# Design review: a nanobody against an Azospirillaceae response regulatory domain

The target was a response regulatory domain-containing protein from Azospirillaceae, possibly a single domain of a longer chain.

Target sequence: MNILLVEDEALIAMEQQLYLEEAGHSVTGPATHAAAALTMAASRRHDLALVDVHLARDTNGIMVARELTGMGVPCLFVTSHPEEAQASGYGLGCLIKPFSQEELTRSVELALEIAAGRQAALAPASAPPRNLLLFG

Starting nanobody (VHH): EVQLVESGGGVVQPGGSLRLSCAASGFTIRYSNMYWYRQAAGIERELIAAISNQGDMAYVDSVKGRFTISRDNSENTMYLQMNSLRAEDTGLYYCATMQPRSDGKGKVYWGQGTLVTVSS

Predicted structure:
């Protein structure tokens, strides 16, 4: 799957990229601000964008997600405080910081299933990660 | 076949300097993101520096301005220059990279680690 990272903290973005690539995904970015995110989103197809709500001081990740949604790119938010993202009406959900590598990977894979229109099976094999708040 | 071998650790006084090396084999570091982690006793391993396949460098705040990551593509070796060392820099330092496997998934490869002790 092709994942766009929108994250202004370069070390965080590189570690998230490492985890997602280990799970078999391709990663574009990091995009540190809105113009970069939109340029990267236009350059190739992305199956999901992982969007940090708190970007560089003058960039709001919720506004980036609005723009990406308008381009047909599904978004999953990343934040310590999900209230603003949940109230926005954009994105599939929110991965709440702090989270583990496993929580990141499982949350992204579940978000990809939802974005593809495949309803998560009601199978009891696994619950969503505790840090994943799906909007809905 | 993919191997990472760290070296250059040792004992140093506060304010001192060390240069760590990560010699890579089985892949070409030019095309890879490369990472330095450290692990203090009783603490989970933490990412402290990285260099991208494009040469972009990133650091955790606690080492910014003191540590410099670099690589020499002709020697297939990554470095960590550590200056102004502090007691809290004591720990085991690892290099890491992700490489593709034959099944199409990535695998993270780790070195054995090199010990840095900053004694006051």
């Amino acid at each position: 799957m092709n994942i766009l990272l929108v994250e202004d903290e370069a070390l965080i973005a590189m570690e998230q990229q490492l985890y997602l690539e280990e799970a078999g995904h391709s990663v574009t970015g990091p995009a540190t601000h809105a113009a970069a995110a939109l340029t990267m989103a236009a350059s190739r197809r992305h199956d999901l964008a992982l969007v940090d709500v708190h970007l560089a001081r003058d960039t709001n990740g919720i506004m980036v997600a609005r723009e990406l949604t308008g381009m047909g790119v599904p978004c999953l938010f990343v934040t310590s405080h999900p209230e603003e993202a949940q109230a926005s009406g954009y994105g599939l959900g929110c991965l709440i910081k702090p989270f583990s590598q496993e929580e990141l990977t499982r949350s992204v894979e579940l978000a990809l299933e939802i974005a593809a229109g495949r309803q998560a099976a009601l199978a009891p094999a696994s619950a969503p990660p505790r840090n994943l708040l799906l909007f809905g | 076949e993919v191997q990472l071998v760290e070296s250059g650790g040792g004992v140093v006084q506060p304010g001192g300097s060390l240069r760590l090396s990560c010699a890579a084999s089985g892949f070409t570091i030019r095309y890879s993101n490369m990472y330095w982690y450290r692990q203090a006793a009783g603490i989970e391993r933490e990412l402290i520096a990285a260099i991208s396949n494009q040469g972009d460098m990133a650091y955790v705040d606690s080492v910014k301005g003191r540590f410099t990551i670099s690589r020499d593509n002709s020697e297939n070796t990554m470095y960590l220059q550590m200056n102004s060392l502090r007691a809290e820099d004591t720990g085991l330092y690892y290099c890491a990279t992700m490489q593709p496997r034959s099944d199409g998934k990535g695998k993270v490869y780790w070195g054995q680690g090199t010990l840095v002790t900053v004694s006051s």

The site lay on the target's helices, mostly between A10 and E22, with Q101 nearby. It mixed the hydrophobic surfaces of L11, M14, L18 and Y19 with the acidic side chains of E15, E21 and E22. All structures and binding changes described here were computed, not measured. Numbering is sequential along each chain and follows no antibody scheme.

In the starting complex, binder Y35 lay against target M14 and L18 and hydrogen-bonded to the M14 backbone, while binder N33, A50 and S52 gathered around the same methionine. From the framework, Y37 hydrogen-bonded to target E15, and L47 rested on target L11 and E15. Binder A58 met target A10 and L11, and in CDR3, M98 and V108 both reached target L18.

## 1. Y35W

The predicted affinity of Y35W, in CDR1, came out far behind the starting design. The tyrosine had fitted against target M14 and L18, but with tryptophan no reliable complex emerged. The indole is larger and lacks the hydroxyl, so it probably disturbed both the fit and the hydrogen bond.

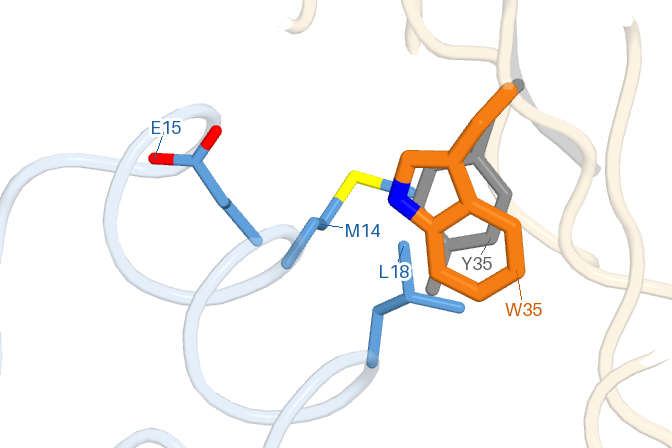
Y35W beside target M14, E15 and L18, with the old side chain in gray, the new one in orange and target residues in blue. The close-ups each come from a single predicted structure, whose polar contacts are dashed; some don't hold up in repeat predictions, and the text doesn't count them.

## 2. Y35F

The computed binding call for Y35F was a loss. Phenylalanine kept the ring and removed only the hydroxyl, yet the nanobody's placement became uncertain. This suggested that the hydrogen bond to the target M14 backbone helped to position the binder.

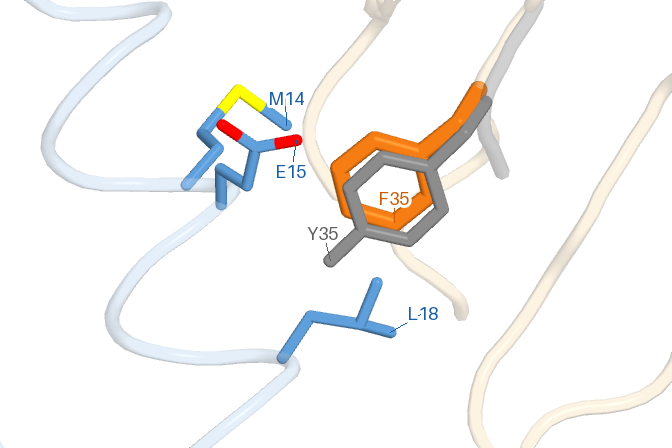
Y35F with target M14, E15 and L18.

## 3. M98L

M98L, in CDR3, was predicted to be an improvement and became the working design. Leucine kept the methionine's contacts with target L18 and E21 and added E22. A branched, less flexible side chain may have settled more readily against L18 and the carbon stems of the glutamates.

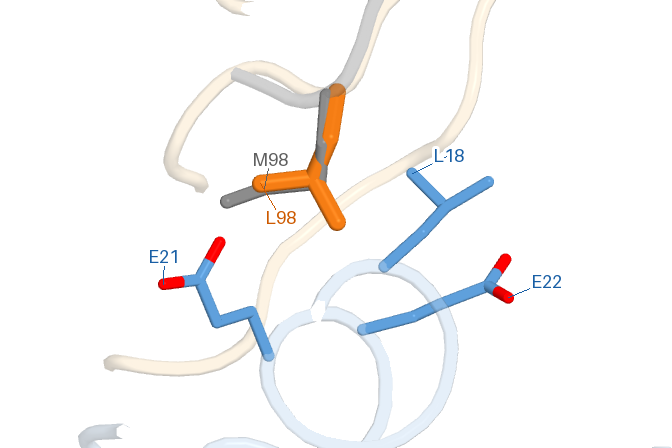
M98L with target L18, E21 and E22.

## 4. I51Y

Set against the working design, I51Y came out behind in modelled affinity. This CDR2 position only grazed target M14 with either side chain, so the contacts did not explain the loss. The residue usually points into a nanobody's core, where tyrosine may have been too bulky.

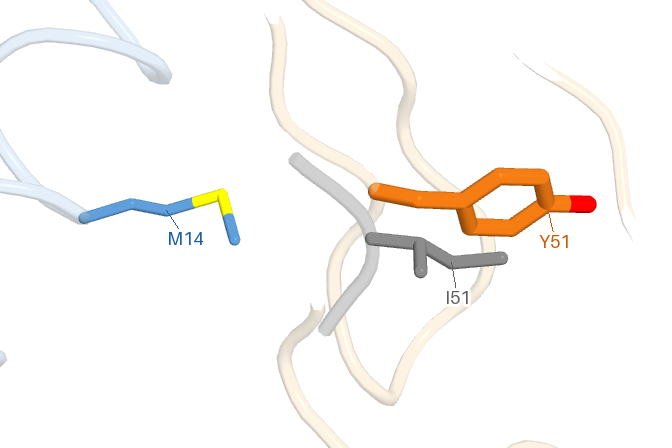
I51Y with target M14.

## 5. D56E/V108I

The predicted binding call for D56E/V108I was a gain, and both swaps joined M98L in the working design. Position 56, in CDR2, made no lasting contact with the target before or after. In CDR3, I108 kept the valine's contacts with target L18 and E22, reached Y19, and formed a hydrogen bond from its own backbone to E22.

The extra carbon plausibly filled space beside target L18 and Y19. The visible changes were all at position 108, but neither swap was tested alone, so the gain belonged to the pair.

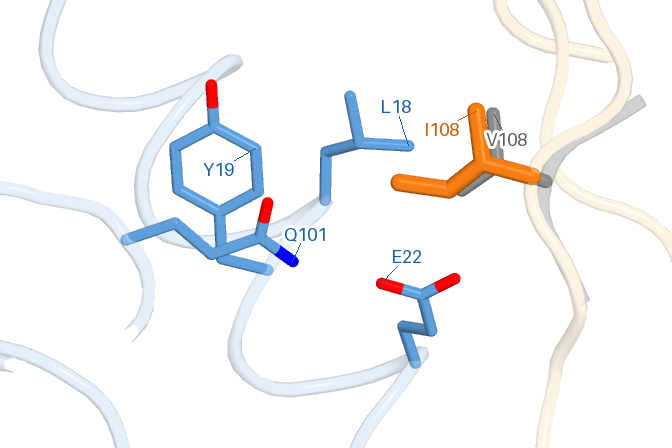
V108I with target L18, Y19, E22 and Q101.

## 6. T28A

T28A was a wash in the prediction and was not kept. Neither threonine nor alanine at this CDR1 position engaged the target steadily, so trimming the side chain apparently cost the interface nothing.

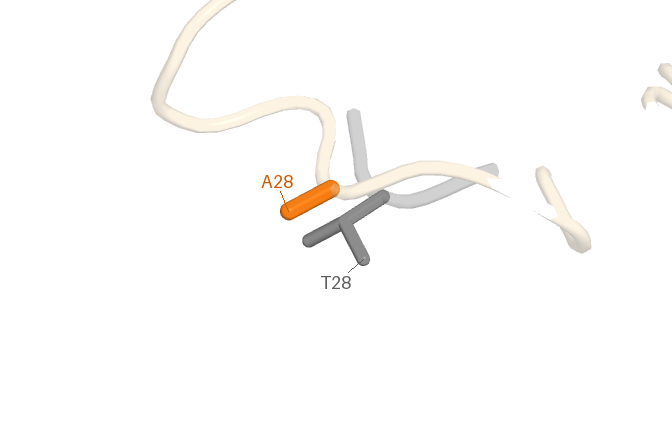
T28A, with no target residue close enough to draw.

## 7. T28S

The expected affinity of T28S came out even with the working design, and T28 stayed. Serine retained a hydroxyl but likewise found no regular partner on the target. Together with alanine, it suggested that small residues were interchangeable here.

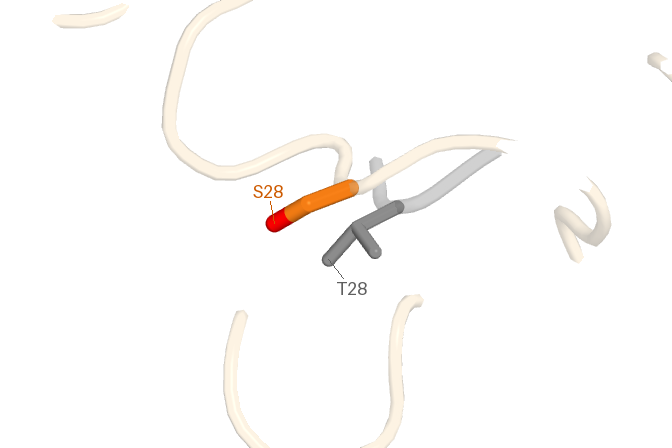
T28S, with no target residue in drawing range.

## 8. A50V/L98Y

The computed call for A50V/L98Y was a large loss of binding. In CDR2, V50 added target L11 to its contact with M14, and binder S52 regained a contact with M14 that had faded since the start. In CDR3, Y98 still met target E21 and E22 but lost L18, and binder K105 parted from target A23.

The bulky tyrosine may have been unable to fit against L18, or valine may have crowded the interface near M14. The design could not separate these causes, though it showed that new contacts need not mean a better prediction.

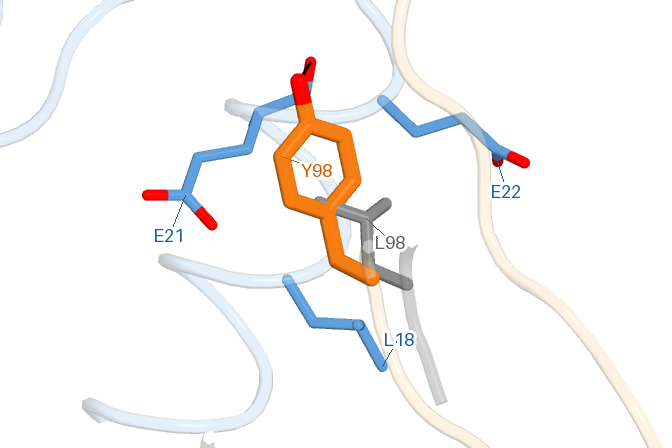
L98Y with target L18, E21 and E22.

## 9. Y59F

Y59F was predicted to make no real difference, and the tyrosine was retained. Both rings at this CDR2 position merely brushed target L11. Unlike the hydroxyl of binder Y35, this one made no hydrogen bond to the target, which probably explained why it was dispensable.

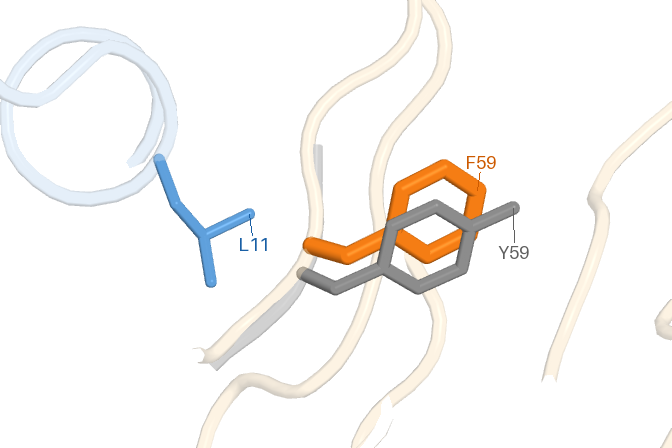
Y59F with target L11.

## 10. S32N/R101A

In modelled affinity, S32N/R101A came out level with the working design, and neither swap was carried forward. Binder positions 32 in CDR1 and 101 in CDR3 had no persistent target contact in either form. The pair removed a positive charge, but apparently one that did little for binding at this acidic site.

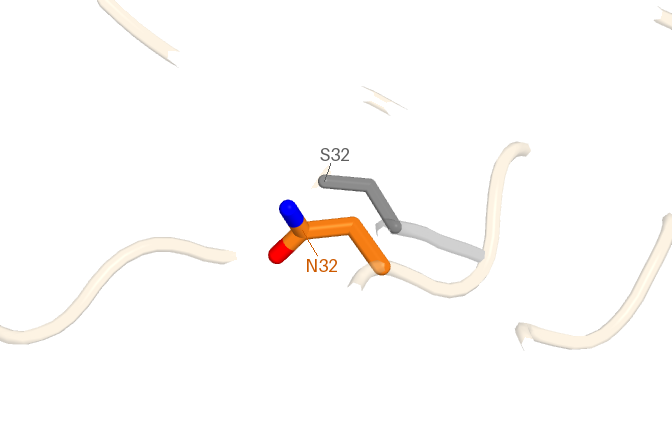
S32N, with no target residue near enough to show.

## 11. Y35R

The predicted binding call for Y35R was a heavy loss. Where tyrosine had lain on target M14 and L18, arginine left the nanobody without a dependable bound position. It can donate hydrogen bonds, but its long, charged side chain was probably a poor substitute for a ring on that hydrophobic surface.

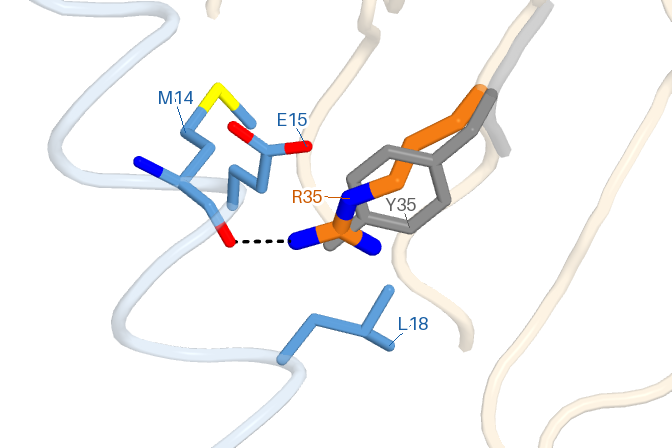
Y35R with target M14, E15 and L18.

## 12. Y35E/S52K

Y35E/S52K was computed to be a major setback. It replaced the ring against target M14 and L18 with a carboxylate and put a lysine where binder S52 had only skimmed M14. The resulting complex was too uncertain for contacts to be read. The other swaps at position 35 made Y35E a likely contributor, but the share of S52K remained unknown.

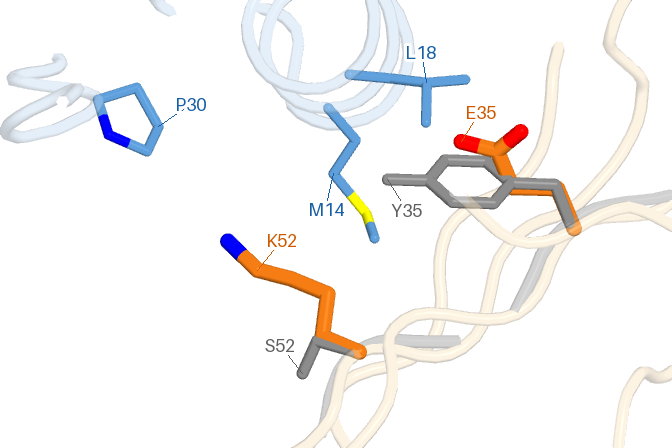
Y35E/S52K laid onto the earlier design's pose, with target M14, L18 and P30.

## 13. Y35Q

The predicted affinity of Y35Q fell far behind the working design. Glutamine still touched target L18 but lost both the packing and the hydrogen bond at M14. Binder N33 and A50 also came away from M14, and binder K105 from target A23. These wider losses suggested that the tyrosine helped hold its neighbours on the target.

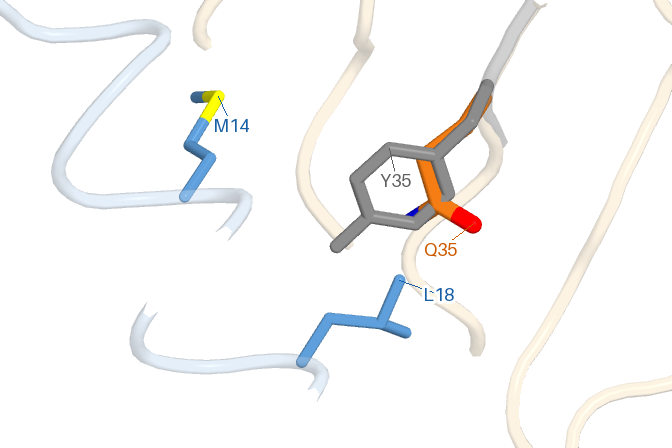
Y35Q with target M14 and L18.

## 14. I108K

The modelled binding call for I108K was a large loss. Isoleucine had nestled among target L18, Y19 and E22, whereas lysine gave no trustworthy arrangement of the two proteins. Even with E22 nearby, a charge in this largely nonpolar space probably cost more than any attraction could repay.

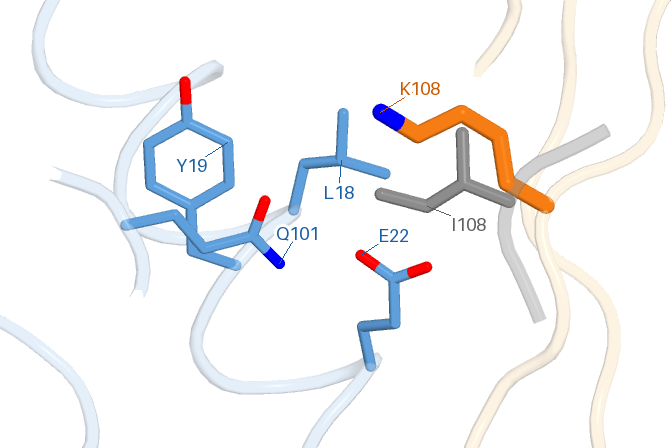
I108K with target L18, Y19, E22 and Q101.

## 15. G106K

G106K, in CDR3, was predicted to be an improvement and was added to the working design. Like the glycine, lysine made only glancing contact with target E21 and E22, and neighbouring binder K105 lost its contact with target A23. The contacts therefore did not account for the gain. Longer-range attraction to the glutamates or a less flexible loop were possible reasons, but no salt bridge was seen.

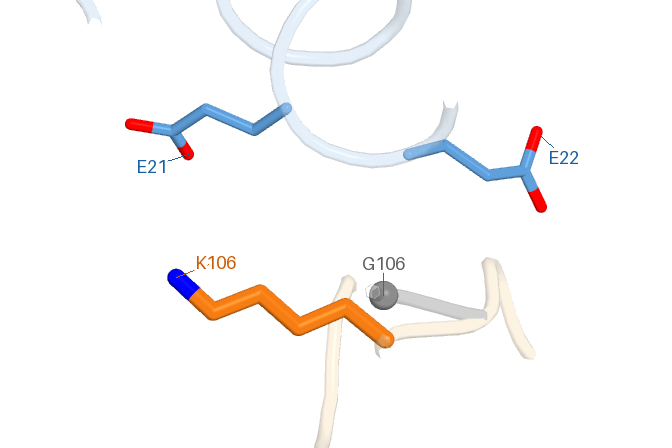
G106K with target E21 and E22.

## 16. I108Y

Against the updated working design, I108Y came out far behind in computed affinity. The isoleucine's packing on target L18, Y19 and E22 and its backbone hydrogen bond gave way to an ill-defined complex. A long, rigid ring probably could not fit the space that had suited a compact branched side chain.

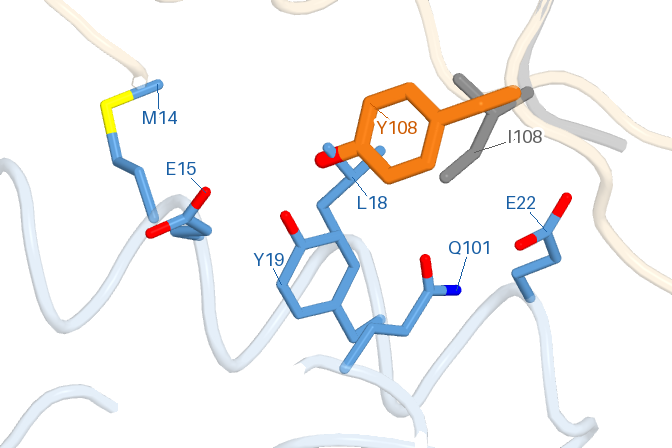
I108Y laid onto the earlier design's pose, with target M14, E15, L18, Y19, E22 and Q101.

## 17. I108W

The predicted binding call for I108W was a severe loss. With tryptophan in place of the isoleucine beside target L18 and Y19, the nanobody could not be placed reliably. Read alongside lysine and tyrosine, this suggested that position 108 needed a modest size as well as nonpolar character.

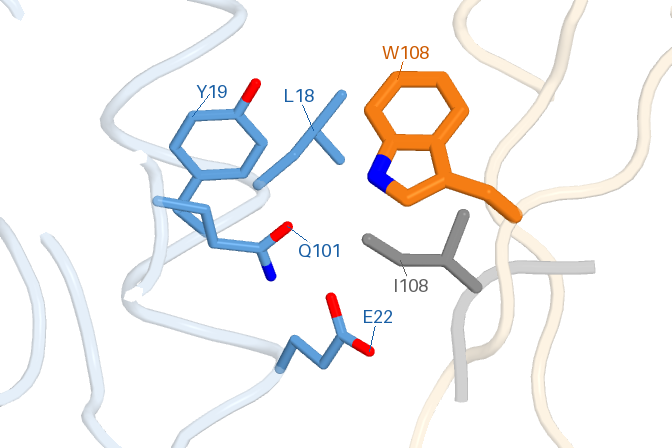
I108W with target L18, Y19, E22 and Q101.

## The final design

The best design overall was D56E/M98L/G106K/V108I. It was predicted to bind far better than the starting nanobody, and its interface was modelled with confidence.

Final sequence: EVQLVESGGGVVQPGGSLRLSCAASGFTIRYSNMYWYRQAAGIERELIAAISNQGEMAYVDSVKGRFTISRDNSENTMYLQMNSLRAEDTGLYYCATLQPRSDGKKKIYWGQGTLVTVSS

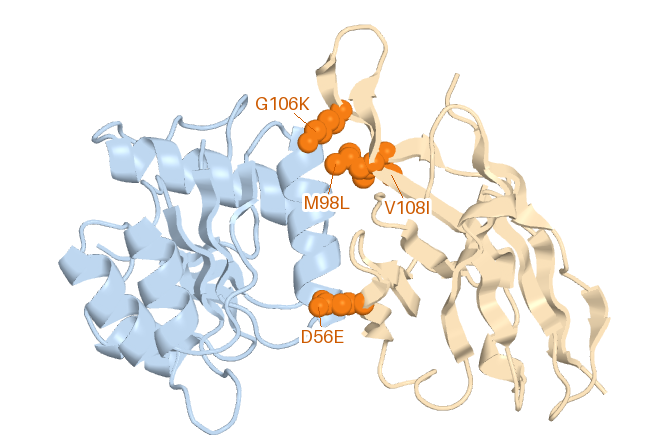
The whole final complex, with the target in pale blue, the binder in pale orange and the side chains that differ from the start as orange spheres.

## What this target wanted from a binder

The predictions favored close nonpolar packing around target M14 and L18, supported by hydrogen bonds. Binder position 35 called for tyrosine, apparently for both its ring and its hydroxyl, and every replacement tried fared worse. In CDR3, compact branched side chains did best: leucine at 98 against target L18, E21 and E22, and isoleucine at 108, introduced together with D56E, against L18, Y19 and E22.

The rest of the modelled interface came from binder N33 and A50 on target M14, L47 on target L11 and E15, and A58 on target A10 and L11. Binder Y37 ended up hydrogen-bonded to both target E15 and Y19. None of these was varied alone, so their preferences remained open.

Lysine was favored at binder position 106, on the rim near the target's glutamates, while the swaps tried at 28, 32, 59 and 101 made little difference. The predictions argued against replacing Y35, placing lysine or an aromatic ring at 108, putting tyrosine at 51, or combining A50V with L98Y.